The starting design was an 83-residue helical minibinder modelled against the enamine deaminase RidA from Emticicia.

Starting binder: NPLEAKRKRLEDAVEIMRDLRDEHRQSGDEEGEMNARIILFLLYIRLGEVEKARIEYAAMPEDYRRRLERYAGFYPDAYRAYQ

Target: MITVQVSGSLQPAGHYAHAVVSNGLVFTSGILPIKIKTSEKLPVESGIEEQAAVVFDNLKQILAEAGSDATKVVKTTVYITDGNHWGVVNQLYATFFGNHKPARSIIPVKELHFGYQIELEAVAEL

Co-folded model of the target and the binder:
Amino acid sequence: MITVQVSGSLQPAGHYAHAVVSNGLVFTSGILPIKIKTSEKLPVESGIEEQAAVVFDNLKQILAEAGSDATKVVKTTVYITDGNHWGVVNQLYATFFGNHKPARSIIPVKELHFGYQIELEAVAEL
Amino acid sequence: NPLEAKRKRLEDAVEIMRDLRDEHRQSGDEEGEMNARIILFLLYIRLGEVEKARIEYAAMPEDYRRRLERYAGFYPDAYRAYQ
Repeated sequence: MITVQVSGSLQPAGHYAHAVVSNGLVFTSGILPIKIKTSEKLPVESGIEEQAAVVFDNLKQILAEAGSDATKVVKTTVYITDGNHWGVVNQLYATFFGNHKPARSIIPVKELHFGYQIELEAVAEL
Repeated sequence: NPLEAKRKRLEDAVEIMRDLRDEHRQSGDEEGEMNARIILFLLYIRLGEVEKARIEYAAMPEDYRRRLERYAGFYPDAYRAYQ
């Protein structure tokens, strides 16, 4: 088992790794709109496009650090707090994955940590 | 300044989407490239970058331009449909 931290990033504030690699699979932590290299938190009033862009950019960096990439993602779980955001989230998701279509769940929740509107976790192959 | 902070966040999102557009173009992934151009168009409109928005639109095949037209017109409706 290997823990993953994006090179040049600050240590996570909580008790988690960016991802764990085990048995040829990458398991990411829940990814919030907090820039992974700098720990800069987007304001919670940031638009959903801005929040989602940061979440997917974080995922890209975590996958690269783990030795994987978006084409190797097998499962995603996307948590959203506002059903009106489904279309924008779907559009940025489709932009990130292109022709690749992971197994996906989009799950409406009441709230996310810090009041954010989107969180994502993924499982990928190496 | 709240307006400058919002502008910076939109510009950061543009940078992310440009990187994705370019990566998909290099890999031959038309779906990813054109979806990125749709988002870039909308971001550039919000930034008042009209010429950059025109460039992204001109690079889209007609079926993606029709997608963008539905998206721009149905953006609030897409949110409502989820409810």

The binder lay across two target helices and their neighboring loops. On its first helix, I16 and M17 met target A53, and L20 rested on target T95 and F96. Around them, binder R9, D12 and E23 formed salt bridges with target E50, K35 and K60, respectively. Binder D29, in the following loop, reached target G98 and N99. The second helix set N35, I38 and I39 against the target stretch from Q91 to T95, while binder R46 and Y75 engaged target E49.

All structures here were predicted, and every outcome was computed from their interfaces rather than measured. Each design made changes to the incumbent, the highest-ranked binder up to that point.

## Design 1: A36L

A36L ranked far lower than the starting design. Binder A36, on the second helix, had only grazed target T95, and with leucine there the complex could not be placed reliably. The position probably lacked room for a larger side chain.

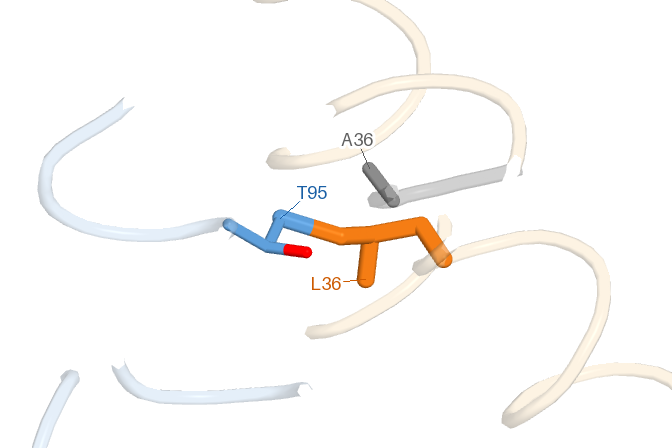
Binder change A36L beside target T95, with the old side chain in gray, the new one in orange and the target residue in blue. Dashes in these pictures mark polar contacts in a single prediction; a bond that most other predictions lack is treated as absent in the text.

## Design 2: E30P+Q83R

E30P+Q83R was computed to be unfavorable. Binder E30 had brushed target N99, whereas proline made no lasting contact, and neither residue at the binder's terminal position 83 engaged the target. Binder Y71 gained a hydrogen bond to the backbone of target G87. These contacts did not explain the decline, and neither change was tried alone.

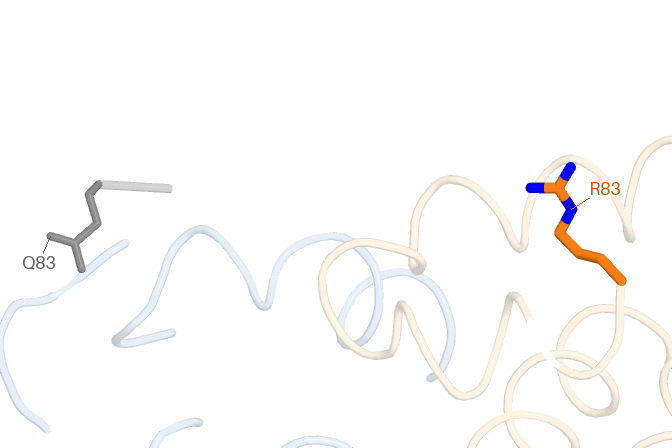
Binder change Q83R, with the old binder laid onto the new pose and no target residue near enough to draw.

## Design 3: R9V+L10N

R9V+L10N was predicted to be harmless but did not displace the incumbent. On the first helix, valine kept R9's packing against target L42 and P43, while losing its hydrogen bond to S46 and salt bridge with E50. Binder N10 only skimmed target E50, where leucine had packed. New contacts, including a salt bridge from binder K8 to target E40, may have compensated.

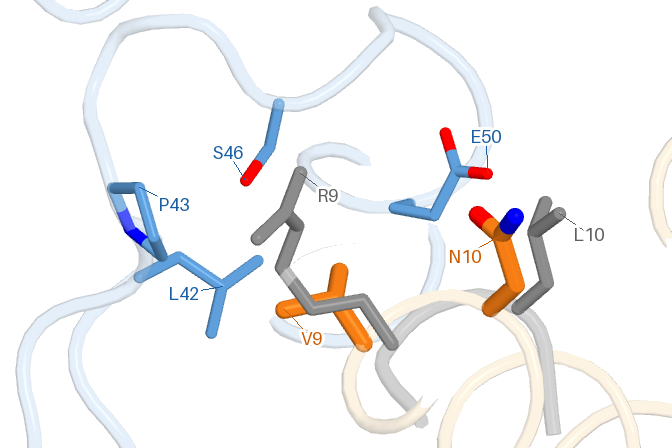
Binder changes R9V+L10N with target L42, P43, S46 and E50.

## Design 4: A36D

A36D was predicted to be severely damaging. As with leucine, replacing the alanine near target T95 left no dependable model of the complex. Since a hydrophobic and a charged side chain fared alike, added size was the likelier cause than polarity.

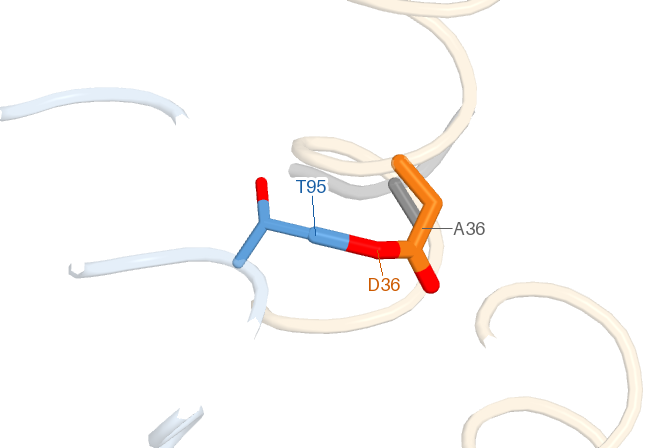
Binder change A36D next to target T95.

## Design 5: L20F

L20F was predicted to strengthen binding, and this design became the incumbent. Phenylalanine preserved the leucine's contacts from the first helix to target T95 and F96 and also reached F56. The broader ring probably covered this aromatic patch more fully, spanning both target helices.

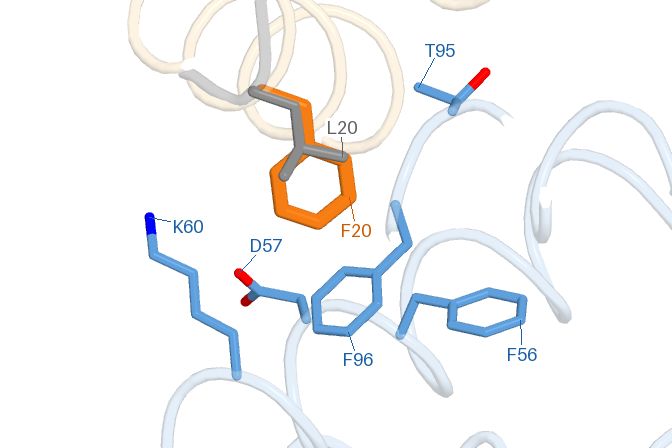
Binder change L20F among target F56, D57, K60, T95 and F96.

## Design 6: D29V

D29V ranked lower than the new incumbent. Valine in the binder loop still lay against target G98 and N99, but lost both hydrogen bonds that aspartate had made to N99. Binder H24 also lost its bond to the backbone of target F96. Packing alone appeared to be a poor substitute for a polar group at this target loop.

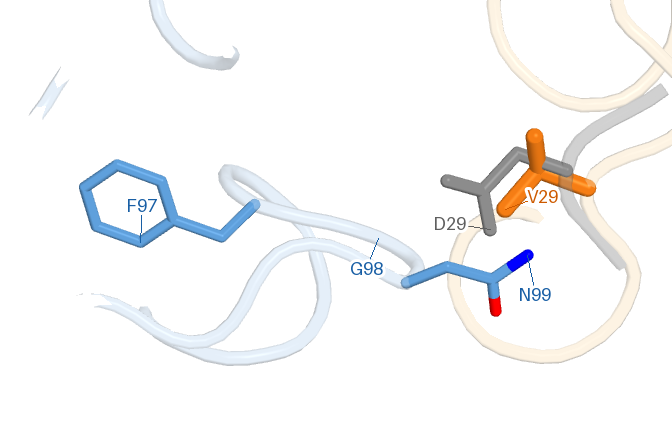
Binder change D29V with target F97, G98 and N99.

## Design 7: D29N

D29N was computed to be highly unfavorable. Asparagine retained the packing and the hydrogen bond to the backbone of target N99, but not the bond to its side chain, and binder H24 again let go of target F96. Both replacements removed a negative charge, suggesting that the carboxylate mattered. The contacts did not show why asparagine fared worse than valine.

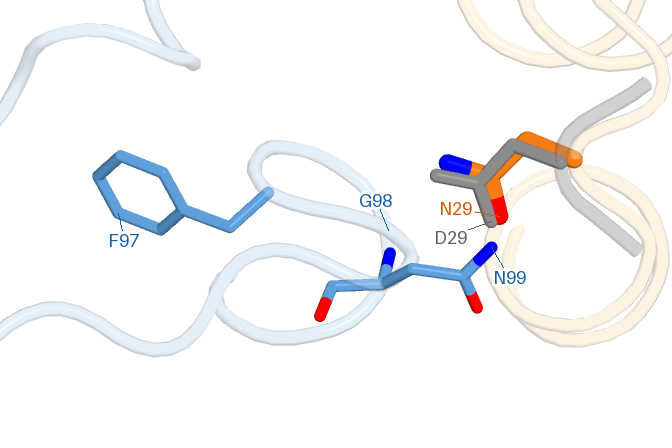
Binder change D29N beside target F97, G98 and N99.

## Design 8: G32H

With G32H, the design ranked far lower. Binder G32, early in the second helix, had made only glancing contact with target A94, T95 and G98, and histidine left the binder's placement uncertain. Having no side chain, glycine probably allowed a close approach that a ring would obstruct.

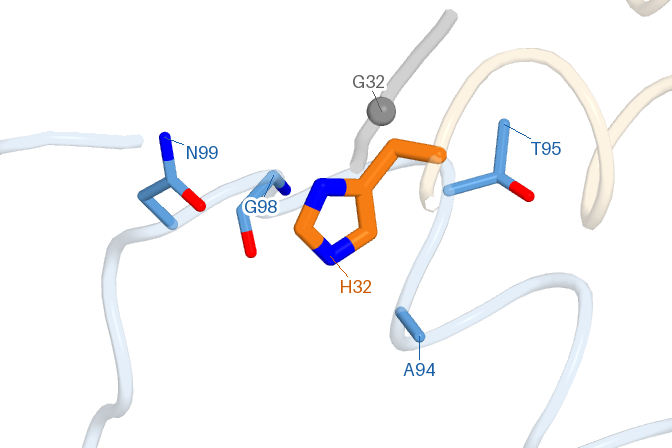
Binder change G32H facing target A94, T95, G98 and N99.

## Design 9: I39S

I39S was predicted to be helpful and was carried forward with L20F. Isoleucine on the second helix had leaned on target Q91 and L92, whereas serine formed a hydrogen bond to T95. Binder M17 also came to rest on that threonine. The smaller, polar side chain may have let the helix settle while giving the threonine's hydroxyl a partner.

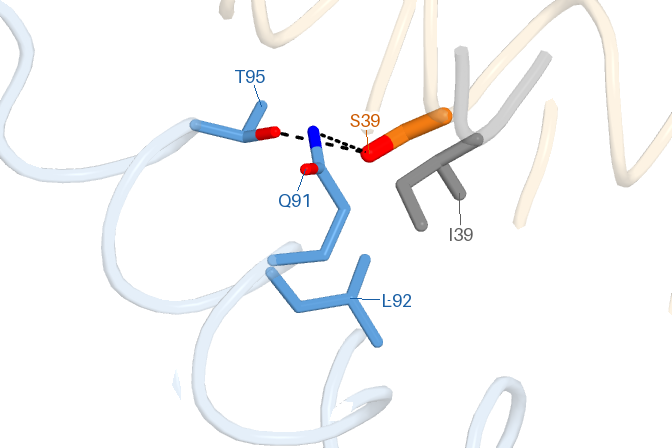
Binder change I39S with target Q91, L92 and T95.

## Design 10: M17V+Y71L

M17V+Y71L ranked higher, and both changes entered the incumbent. On the first helix, methionine had packed against target A53, L92 and T95, while valine only just reached the latter two. On the fourth, leucine kept the tyrosine's packing against target Q91 without its hydrogen bond. Reduced bulk may have eased the fit, but the contacts gave no clear reason, and neither change could be credited separately.

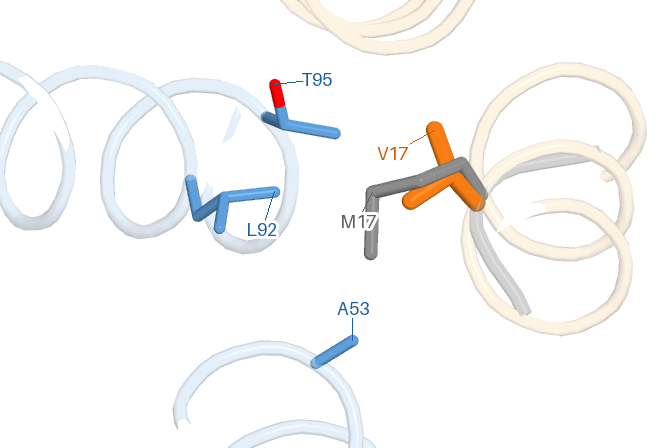
Binder change M17V near target A53, L92 and T95.

## Design 11: L68A

L68A was predicted to be advantageous and was kept. Neither residue at this fourth-helix position made consistent contact with the target, so the effect was probably indirect, perhaps through the packing of the binder's own helices. Binder E31 gained a salt bridge with target K101, and binder A13 and S39 gained packing against target E50 and T95, respectively. Binder R9, meanwhile, lost its salt bridge with target E50.

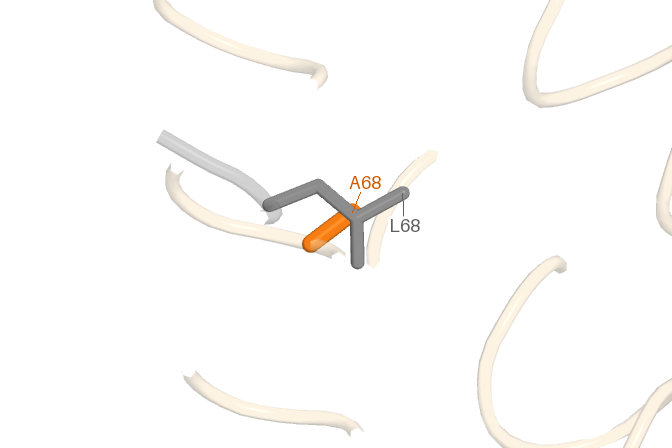
Binder change L68A, with no target residue close enough to draw.

## Design 12: I16W

I16W was predicted to weaken binding. Isoleucine on the first helix had sat against target A53, V54 and D57. Tryptophan left V54, spread onto F56, L92 and F96, and hydrogen-bonded to D57. However, binder F20 lost target F56, and binder H24 lost its bond to the backbone of target F96. The large ring seemed to make its contacts at its neighbors' expense.

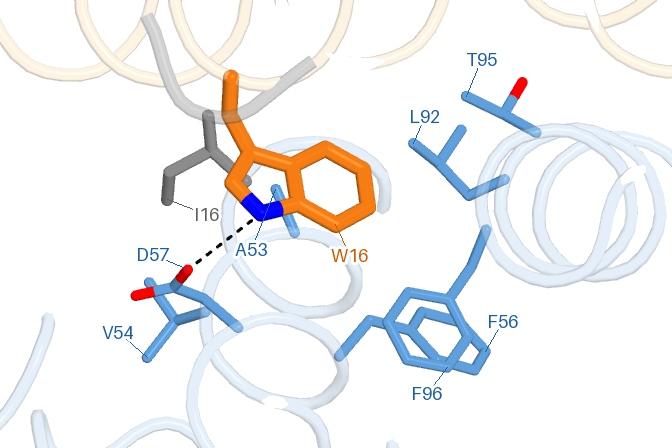
Binder change I16W among target A53, V54, F56, D57, L92, T95 and F96.

## Design 13: N35Q+I38L

N35Q+I38L was predicted to be tolerated, leaving the incumbent in place. On the second helix, glutamine preserved the asparagine's hydrogen bonds to target Q91 and T95 and added packing against T95, while leucine met Q91 as isoleucine had. Both changes conserved side-chain chemistry, which probably accounted for the even result.

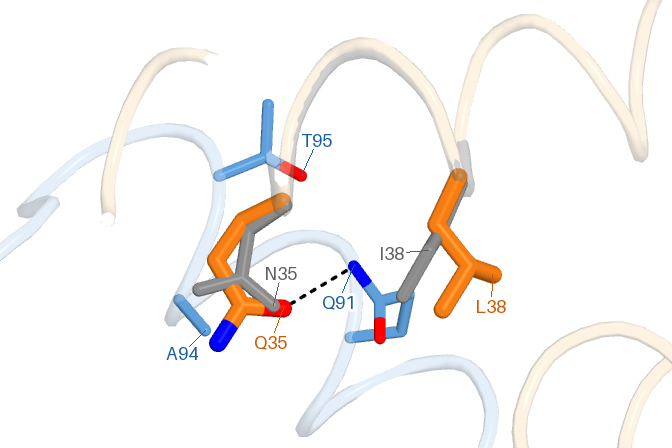
Binder changes N35Q+I38L with target Q91, A94 and T95.

## Design 14: N35S

N35S ranked about level with the incumbent and was not kept. Serine gave up the asparagine's side-chain hydrogen bond to target Q91, but the bonds from the binder's backbone to target Q91 and T95 remained, as did packing against A94. Together with the glutamine variant, this suggested that backbone placement mattered more here than side-chain length.

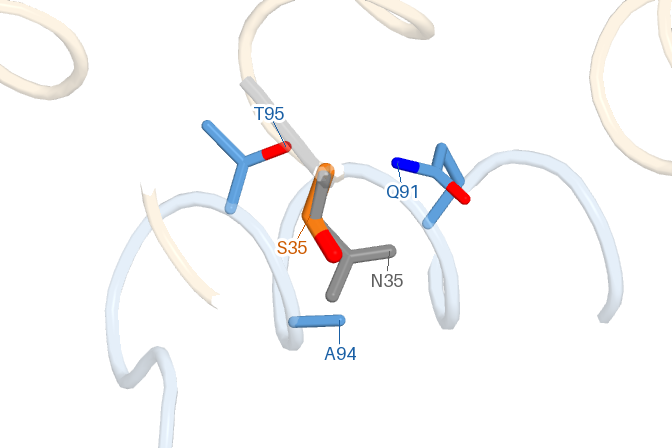
Binder change N35S beside target Q91, A94 and T95.

## Design 15: E31D

E31D was computed to be neutral, so the incumbent stood. Glutamate near the start of the second helix had lain against target N99 and paired with K101, whereas the shorter aspartate only brushed G98 and N99. The salt bridge therefore appeared dispensable, consistent with its loss in the previous two designs.

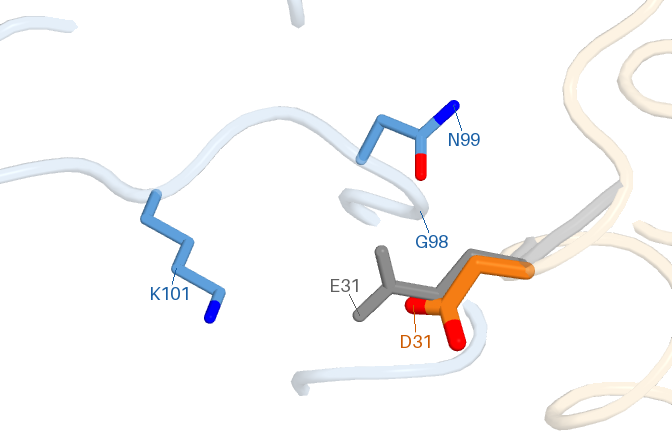
Binder change E31D with target G98, N99 and K101.

## Design 16: D12G

D12G was predicted to be harmless, though it was not carried forward. Glycine on the first helix gave up the aspartate's salt bridge with target K35 and made no stable contact in its place. That pairing with a loop lysine probably contributed little, as is common where water competes for charged groups.

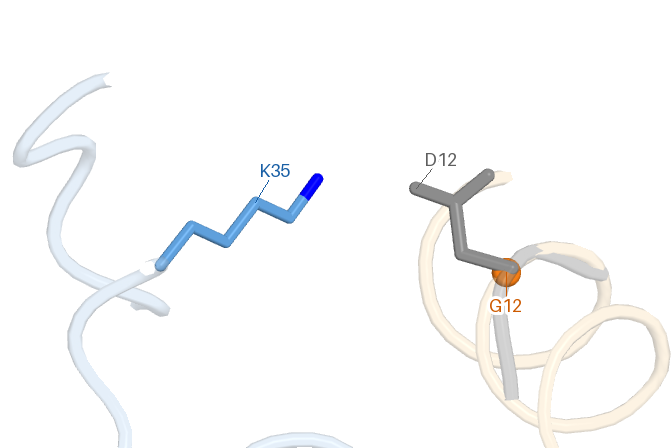
Binder change D12G next to target K35.

## The final design and what the predictions favored

The best overall was design 11, which carried M17V+L20F+I39S+L68A+Y71L. It ranked far higher than the starting design, and its interface was predicted with confidence.

Final binder: NPLEAKRKRLEDAVEIVRDFRDEHRQSGDEEGEMNARISLFLLYIRLGEVEKARIEYAAMPEDYRRRAERLAGFYPDAYRAYQ

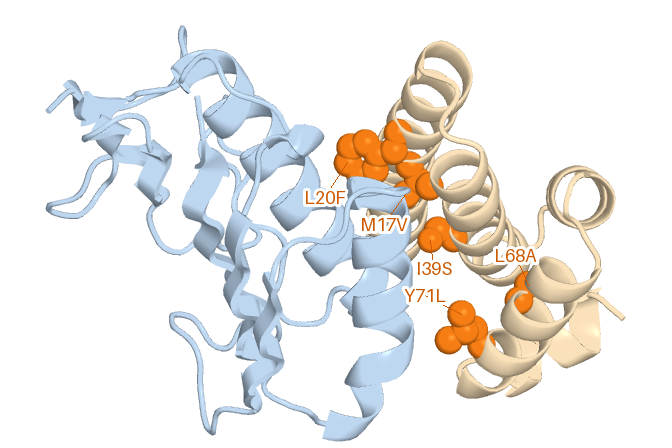
The whole final complex, with the target in pale blue, the binder in pale orange and side chains that differ from the start as orange spheres.

On the binder's first helix, the predictions favored an aromatic ring at position 20 against target F56, T95 and F96, with isoleucine rather than tryptophan beside it at 16. Binder H24 bonded to the target backbone at T95 and F96, and several lower-ranked designs lost the latter bond. In the binder loop, aspartate at 29 was preferred over either neutral replacement for meeting target G98 and N99.

Where the second helix faced target T95, the predictions favored small binder residues: glycine at 32, alanine at 36 and a hydrogen-bonding serine at 39. Smaller side chains were also preferred at binder position 68 and, as a pair, at 17 and 71. Binder positions 9, 10, 12, 31, 35 and 38 accepted the changes tried, even when a salt bridge was lost. The changes to avoid, by these predictions, were added bulk at binder positions 32 and 36, removal of the carboxylate at 29, a large ring at 16 and the pair E30P+Q83R.